Scientist: What is the target?

Colleague: A LysR family transcriptional regulator from the Streptomyces griseus group, possibly just one domain of it. The binder is a nanobody, numbered sequentially along its chain.

Scientist: The target sequence is: MDPRLLRTFSAVITHGSFSYAARELGDTQSAVSRQTASLEGELGVELVCRRPVGPTQAGARLMVHVASTLLRINAARAEVWRVKGENHRAADRRHLSTGGHRTRTADHR

And the starting nanobody is: QVQLQESGGGLVQPGGSLRLSCAASGTIFILNGMGWYRQAPGKERELVASISAGGRAEYAESVEGRFTISRDNVKNTLYLQMNSLKPEDTAMYYCRDIFTNSWGQGTQVTVSS

Modelled complex:
């Protein structure tokens, strides 16, 4: 399940409008509609009703989980980026050690 | 069971201002997207403004720059500040909890000289 589809779905339900969701996401209304249909196709059930735009029963159940799912994906990304930053600092420390210079630099910011 | 109570409508001259309020109960307000809709006589109900749980607002083109939607998550209240009112803004205004698909009873706004 693509997290972008969940974010698109959340924006549609949050605003009750495909066009308002598109403005929030910086995308076209047609792209938002296709992304919503793609999520519905993946799950095999309609998630959004029209007139007015809002969640189906299945959509409402999915919305209960959307915020936590997106938070956990973001947390996973942050863990990977933290390791990348640790590898960068480790490389910098090795460079400084082999250069024979000690930086005073726990205090450079 | 969600209960939504609108207030603040009335008669106002063109160029005037009104502030609509919608008190919500029976819901976890801070989790819900909320919207203001309006219905003029002989027309379909239309979305005027929406606001996400996090405070992101969007507007119909016809009201952008004149209307401001906001929410007070402590008081569980949705607001619509309407400035520079025009006769075409005359309508019944409805508050909606989008997540639960719940509606208020509406408050009448009439803009007339």
């Amino acid at each position: 399940m693509d997290p972008r589809l969940l974010r698109t779905f959340s924006a549609v339900i949050t605003h009750g409008s495909f066009s308002y969701a598109a403005r929030e996401l910086g995308d076209t209304q047609s792209a938002v509609s296709r992304q919503t249909a793609s999520l519905e196709g993946e799950l095999g059930v309609e998630l959004v009703c029209r007139r007015p735009v809002g969640p189906t029963q299945a959509g409402a159940r999915l919305m209960v989980h959307v915020a936590s799912t997106l938070l956990r994906i973001n947390a996973a990304r942050a863990e990977v980026w933290r390791v990348k930053g640790e590898n960068h600092r480790a490389a910098d420390r090795r460079h400084l050690s082999t250069g024979g210079h000690r930086t005073r630099t726990a205090d450079h910011r | 069971q969600v209960q939504l109570q609108e207030s603040g409508g009335g008669l106002v001259q063109p160029g005037g201002s009104l502030r609509l309020s919608c008190a919500a109960s029976g819901t976890i307000f801070i989790l819900n997207g909320m919207g203001w809709y309006r219905q003029a006589p002989g027309k379909e109900r239309e979305l005027v403004a929406s606001i996400s749980a996090g405070g992101r607002a969007e507007y119909a083109e016809s009201v952008e720059g004149r209307f401001t939607i906001s929410r007070d998550n402590v008081k569980n209240t949705l607001y619509l500040q309407m400035n520079s009112l025009k006769p075409e803004d005359t309508a019944m205004y409805y508050c909606r909890d989008i997540f639960t698909n719940s509606w208020g009873q509406g408050t009448q706004v009439t803009v007339s000289s």

Where is the site?

Colleague: It spans target residues I13, T14, H15, Y20, R23, E24, A60, M63 and V64 in helices, and G16, S17 and R51 through P55 in loops. Every structure and outcome here comes from prediction, with no binding measured.

Scientist: The starting nanobody has no reliable placement, so its contacts are unknown. Does S50→P + Y59→L, in CDR2, make it less effective at binding?

Colleague: Yes, less effective in the prediction. It still finds no definite position, so contacts can't explain why.

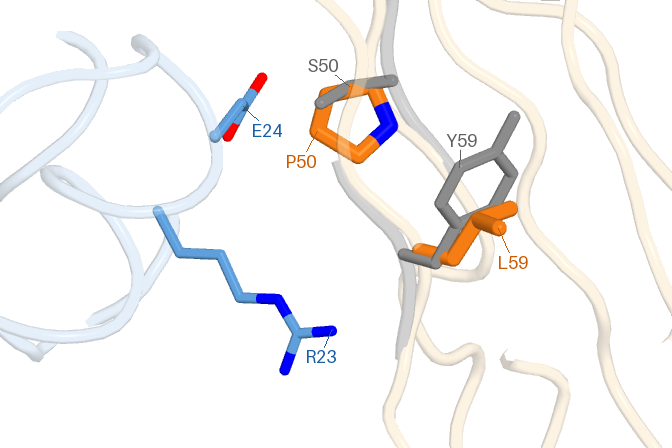
S50→P + Y59→L near target R23 and E24, with the old binder overlaid on the new pose; old side chains are gray, new ones orange and target residues blue. The close-ups each come from a single predicted structure, whose polar contacts are dashed; only those that persist from model to model count as bonds in the text.

Scientist: Is binding gained or reduced with S52→M + Y59→W, two enlargements in CDR2?

Colleague: Predicted binding is reduced, and the placement stays uncertain.

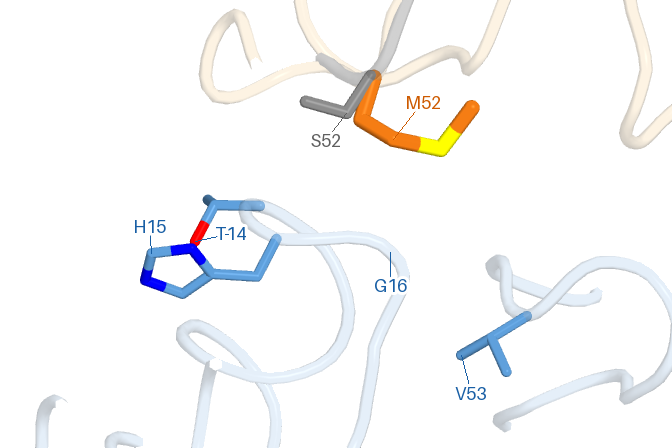
S52→M near target T14, H15, G16 and V53, with the old binder overlaid.

Scientist: What happens to affinity with R96→K + I98→R, in CDR3?

Colleague: Computed affinity falls, again without a trustworthy interface to interpret. The starting sequence remains the working design.

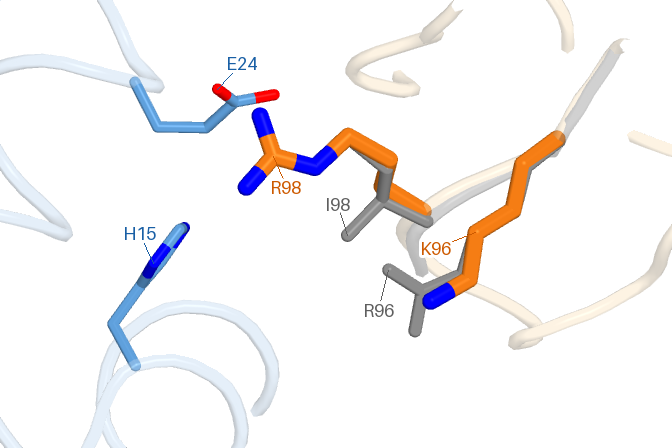
R96→K + I98→R near target H15 and E24, with the old binder overlaid.

Scientist: Does E58→Y + T100→R, in CDR2 and CDR3, make the binder less effective?

Colleague: No, it is predicted to be far more effective, and it now takes a definite position. Y58 rests against target H15, Y20, R23 and E24, while R100 makes no lasting contact. A broad aromatic ring probably suits those side chains better than a glutamate, which could repel E24, though the two swaps aren't separated. Both enter the working design.

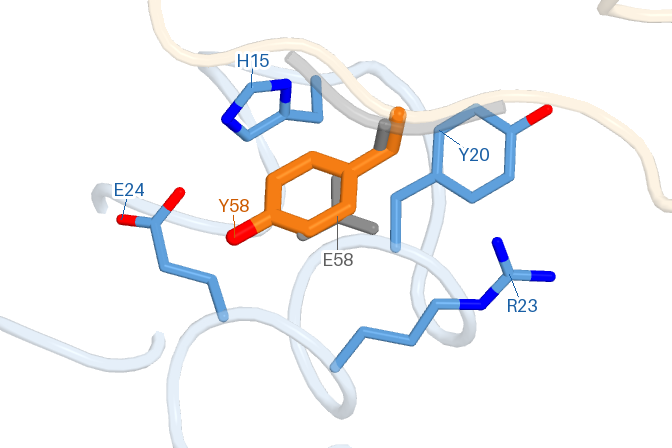
E58→Y beside target H15, Y20, R23 and E24.

Scientist: Binder F29 in CDR1 and G54 in CDR2 have no persistent contact with the target. Is binding gained or reduced with F29→S + G54→S?

Colleague: Gained, according to the model. Neither serine engages the target, so contacts don't account for it. The working design keeps both.

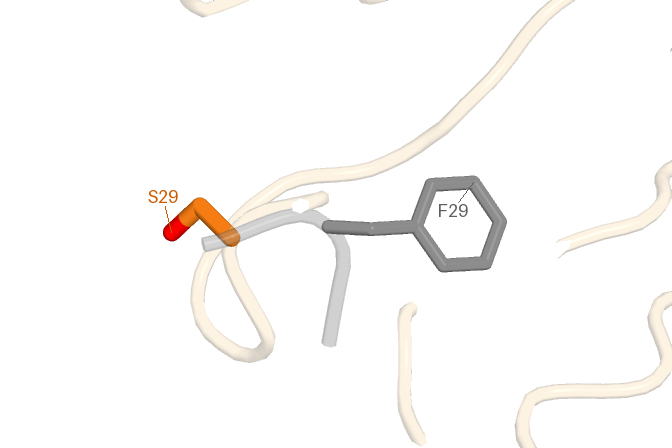
F29→S, with no target residue close enough to draw.

Scientist: Binder G33 in CDR1 grazes target T14, and Y58 lies against its four target neighbours. What happens to affinity with G33→L + Y58→F?

Colleague: Predicted affinity falls sharply, and the placement becomes unreliable. Leucine may crowd T14 where glycine fits, or the tyrosine hydroxyl may matter.

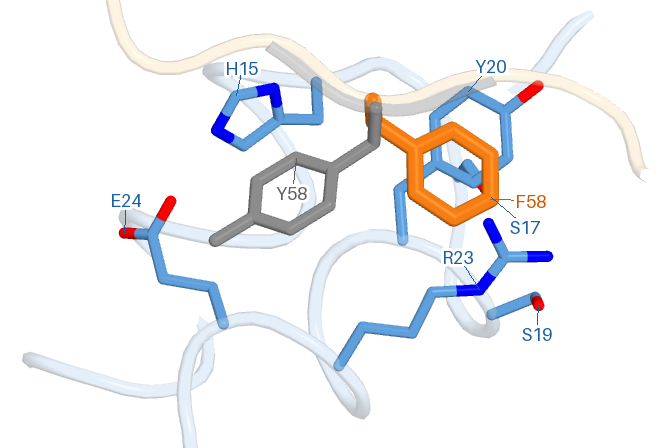
Y58→F overlaid on the earlier pose, near target H15, Y20, R23 and E24.

Scientist: Binder I98 sits against target H15 and G16. Does Y58→L + I98→N make the binder less effective?

Colleague: Yes, less effective as modelled. N98 still touches G16 and hydrogen-bonds to the target's T14 backbone, but leaves H15. L58 reaches only H15 and Y20. The backbone hydrogen bond to target Y20 passes from binder V48 to L47, and two salt bridges go: binder R56 to target E24, and binder E64 to target R23. The new bonds apparently don't repay those losses.

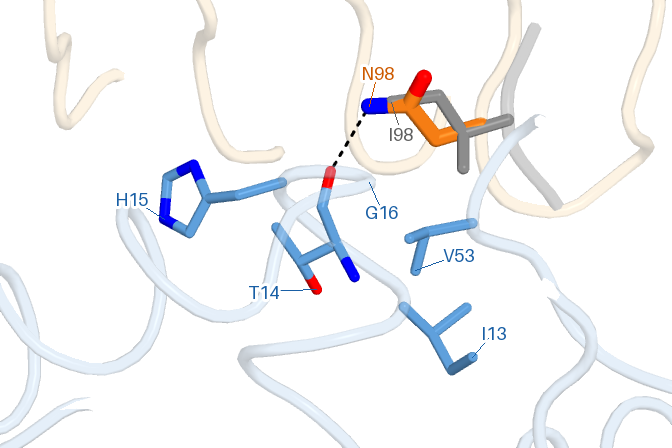
I98→N beside target T14, H15 and G16.

Scientist: Binder R96 leans on target P52 and hydrogen-bonds to the V53 backbone. Is binding gained or reduced with R96→K + I98→V?

Colleague: Greatly reduced in the prediction, with no dependable placement. Both swaps are conservative, but lysine lacks arginine's flat, multi-donor tip, and valine may fall short of target H15 and G16.

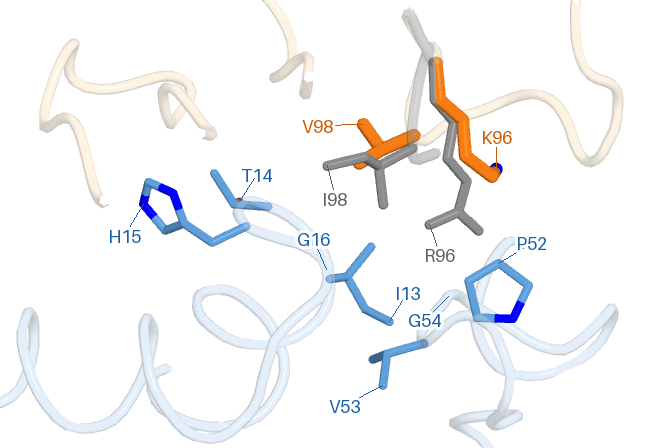
R96→K + I98→V overlaid on the earlier pose, near target H15, G16, P52 and V53.

Scientist: Binder S50 hydrogen-bonds to target H15 and nestles against it and Y20. Binder Y59 bonds through its backbone to target R23. What happens to affinity with S50→R + Y59→N?

Colleague: Expected affinity falls steeply, and the model can't place the binder with confidence. Arginine is probably too long for the serine's spot beside two rings.

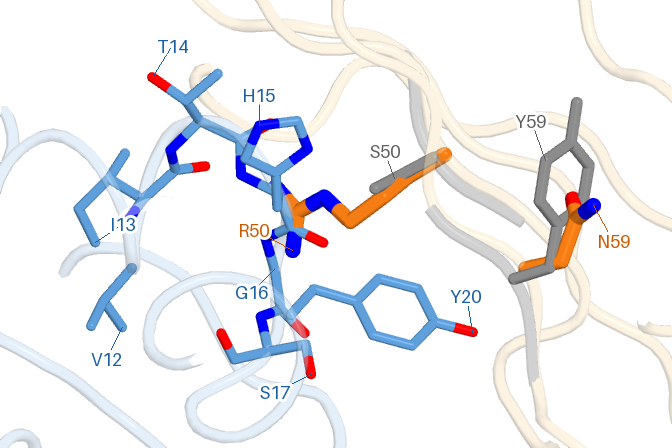
S50→R + Y59→N overlaid on the earlier pose, near target H15 and Y20.

Scientist: At those same positions, does S50→L + Y59→V make the binder less effective?

Colleague: Yes, far less by prediction, and the interface is uncertain. Leucine adds bulk and has no hydroxyl to offer target H15, though valine may share the blame.

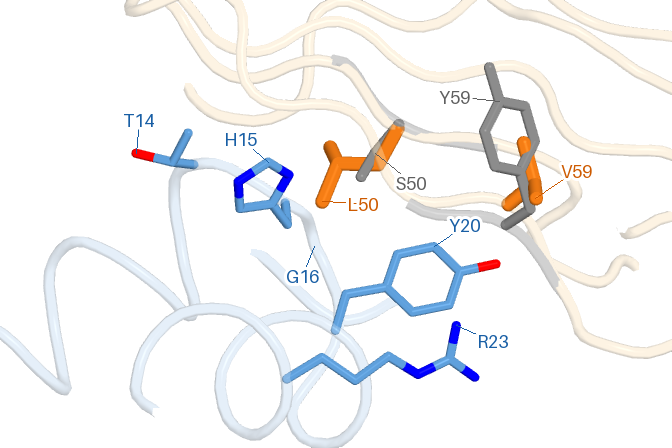
S50→L + Y59→V overlaid on the earlier pose, near target H15, Y20 and R23.

Scientist: Take the adjacent tyrosines, one contributing its ring and the other its backbone. Is binding gained or reduced with Y58→S + Y59→F?

Colleague: Computed binding is much reduced. F59 makes backbone hydrogen bonds to target Y20 and R23, but S58 touches only Y20, and binder E64 loses its salt bridge to R23. The missing ring at 58 seems the likelier cause.

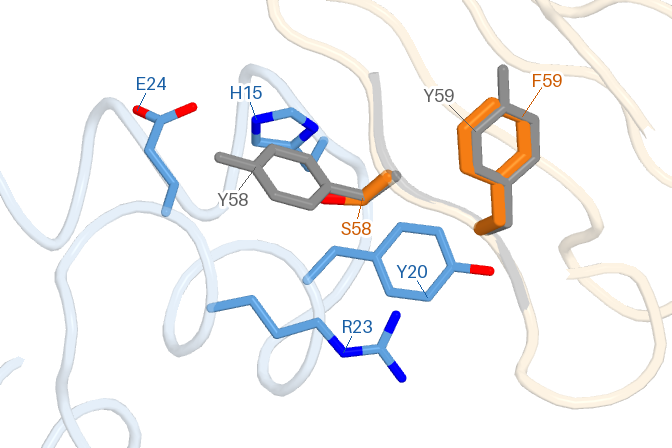
Y58→S + Y59→F beside target H15, Y20, R23 and E24.

Scientist: What happens to affinity with Y59→G + R96→L, changing the binder's links to target R23 and to P52 and V53?

Colleague: It falls heavily in the model, leaving no credible placement. Leucine's side chain can't hydrogen-bond to V53, and glycine may loosen the backbone facing R23.

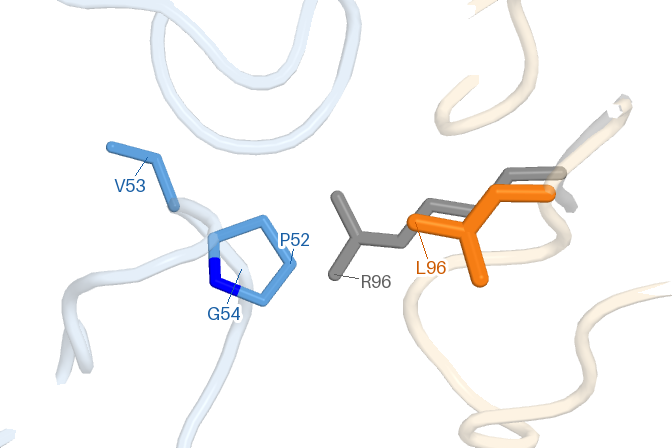
R96→L overlaid on the earlier pose, near target P52, V53 and G54.

Scientist: Binder F99 in CDR3 lies on target A60 and M63, and S50 bonds to target H15. Does S50→D + F99→S make the binder less effective?

Colleague: Yes, it is expected to be much less effective, and its position is unresolved. Serine would leave a hydrophobic patch uncovered, while aspartate may put a charge in a confined spot.

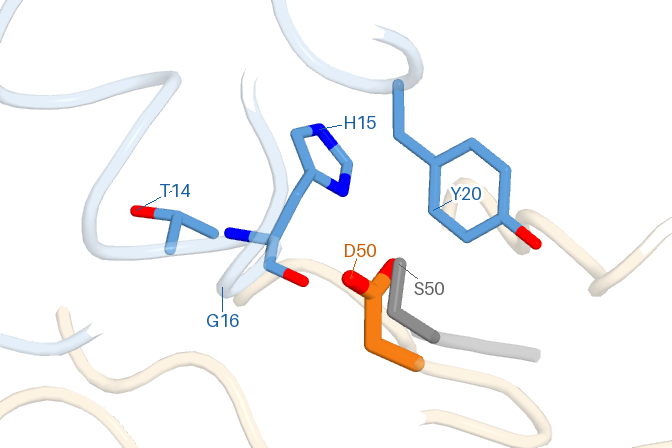
S50→D near target T14, H15, G16 and Y20.

Scientist: Binder I51 in CDR2 only brushes target H15, which Y58 also contacts. Is binding gained or reduced with I51→D + Y58→F?

Colleague: Reduced, the model says. F58 keeps all of the tyrosine's neighbours, but D51 doesn't hold contact, and binder V48 loses its backbone bond to target Y20. Position 51 usually faces a nanobody's core, so a charge could disturb it. Since F58 still docks here, G33→L looks more responsible for the earlier loss of placement.

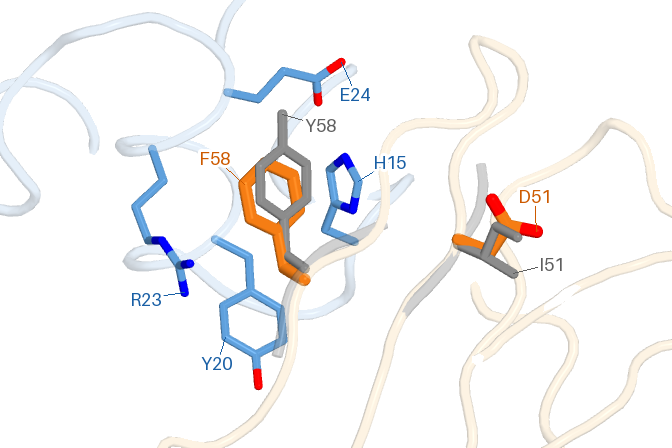
I51→D + Y58→F beside target H15, Y20, R23 and E24.

Scientist: What happens to affinity with Y59→V + R96→V, again at the links to target R23 and the P52 loop?

Colleague: Predicted affinity drops a long way, and no reliable interface emerges. Valine likely lacks both the reach and the polar tip that R96 brings to that loop.

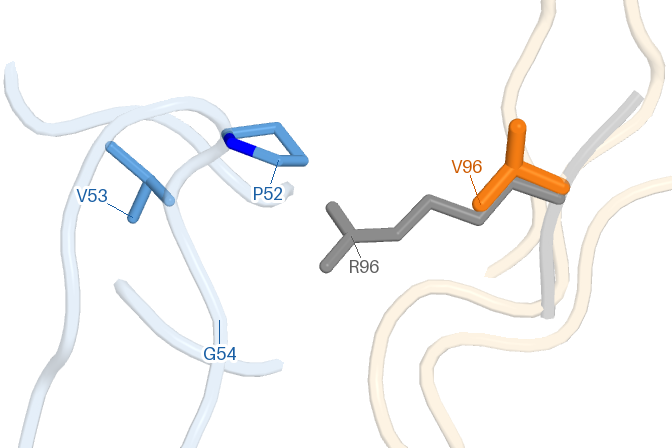
R96→V overlaid on the earlier pose, near target P52, V53 and G54.

Scientist: Does Y58→H + R96→Y, putting new rings opposite target Y20 and P52, make the binder less effective?

Colleague: Yes, far less effective as computed, with the placement in doubt. Histidine offers a smaller surface, and a rigid tyrosine may not reproduce arginine's bond to target V53.

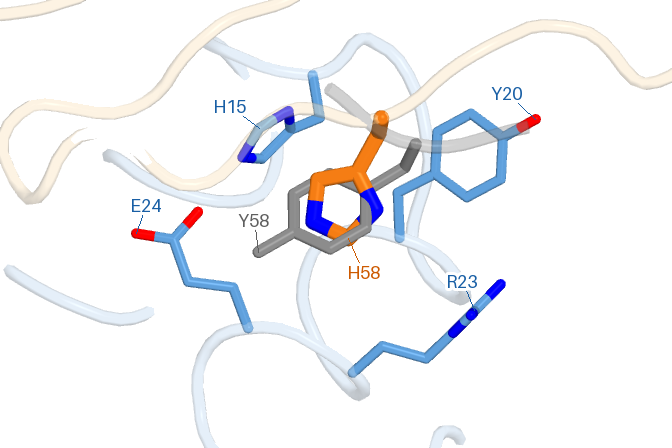
Y58→H near target H15, Y20, R23 and E24.

Scientist: Is binding gained or reduced with G33→T + R96→W, where the old residues meet target T14 and the P52 loop?

Colleague: Strongly reduced in the prediction, without a settled position. Both swaps add bulk, so crowding is plausible at either place.

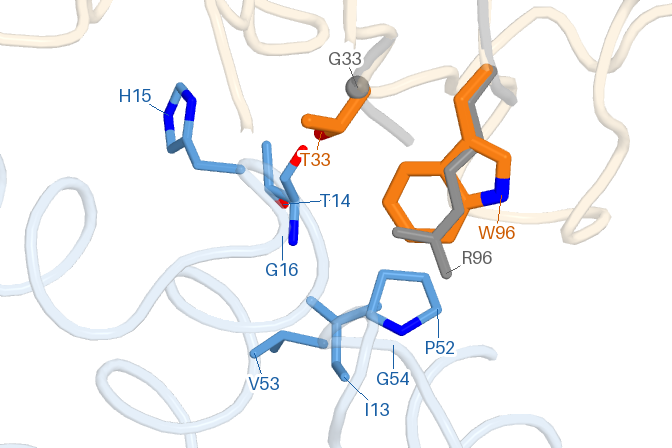
G33→T + R96→W overlaid on the earlier pose, near target T14, P52 and V53.

Scientist: Binder R56 in CDR2 lies against target E24 and forms a salt bridge with it. What happens to affinity with G33→T + R56→Y?

Colleague: Modelled affinity falls sharply, and the docking is unreliable. Tyrosine can't replace that charge pairing, and threonine may again crowd target T14.

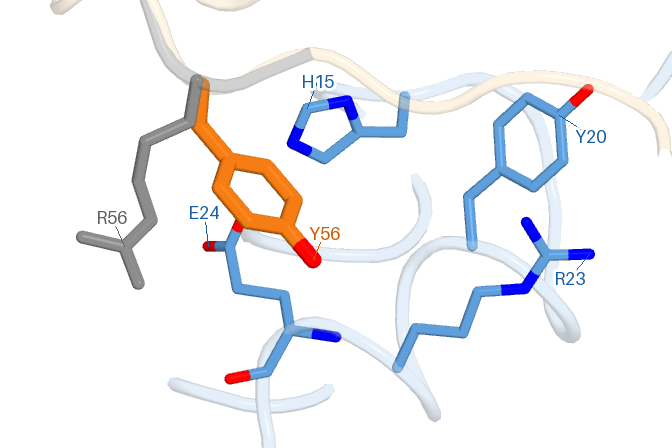
R56→Y overlaid on the earlier pose, near target H15, Y20, R23 and E24.

Scientist: Does G33→R + Y58→L, opposite target T14 and the surface around Y20, make the binder less effective?

Colleague: Yes, it is predicted to be far less effective, with no clear placement. L58 still docks when paired with N98, which suggests that the large residue at 33 adds to the damage.

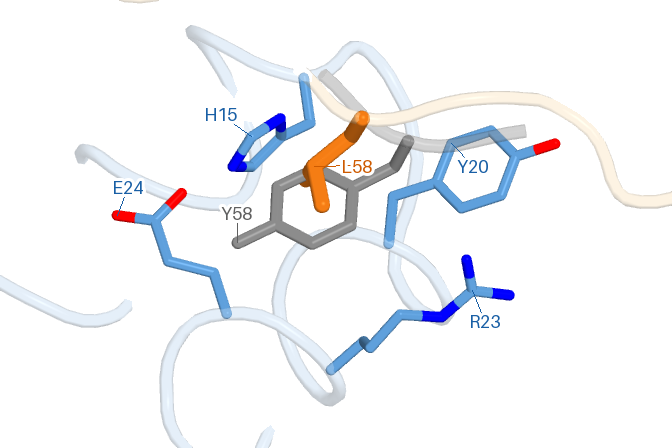
Y58→L near target H15, Y20, R23 and E24.

Scientist: Which design is best overall?

Colleague: The one carrying F29→S + G54→S + E58→Y + T100→R. It has a confident interface and is predicted to bind far better than the start.

Its sequence is: QVQLQESGGGLVQPGGSLRLSCAASGTISILNGMGWYRQAPGKERELVASISASGRAYYAESVEGRFTISRDNVKNTLYLQMNSLKPEDTAMYYCRDIFRNSWGQGTQVTVSS

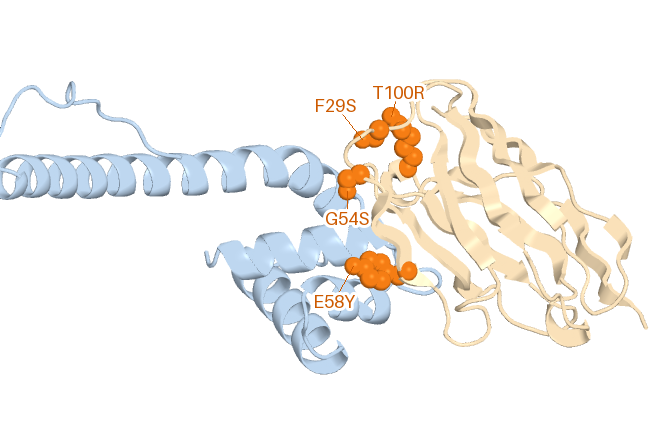
The whole final complex, with the target pale blue, the binder pale orange and side chains that differ from the start as orange spheres.

Scientist: So what does this target want from a binder?

Colleague: The predictions favor a broad aromatic ring at binder 58, tyrosine in the best design, covering target H15, Y20, R23 and E24. Beside it they favor a small hydrogen-bonding serine at 50 for H15, and complementary charges: binder R56 for target E24, and binder E64 for target R23. Binder L47 rests on target Y20, while the backbones of binder V48 and A60 bond to Y20, and that of Y59 to R23.

In CDR3 they favor arginine at 96 for target P52 and the V53 backbone, isoleucine at 98 for H15 and G16, and phenylalanine at 99 for target A60 and M63. The binder's framework W103 also covers P52.

They disfavor enlarging binder G33, adding bulk or charge at 50, putting a charge at 51, shrinking the ring at 58, or replacing R96, even with lysine. Every swap comes paired with another, so each of these single-position preferences is an inference.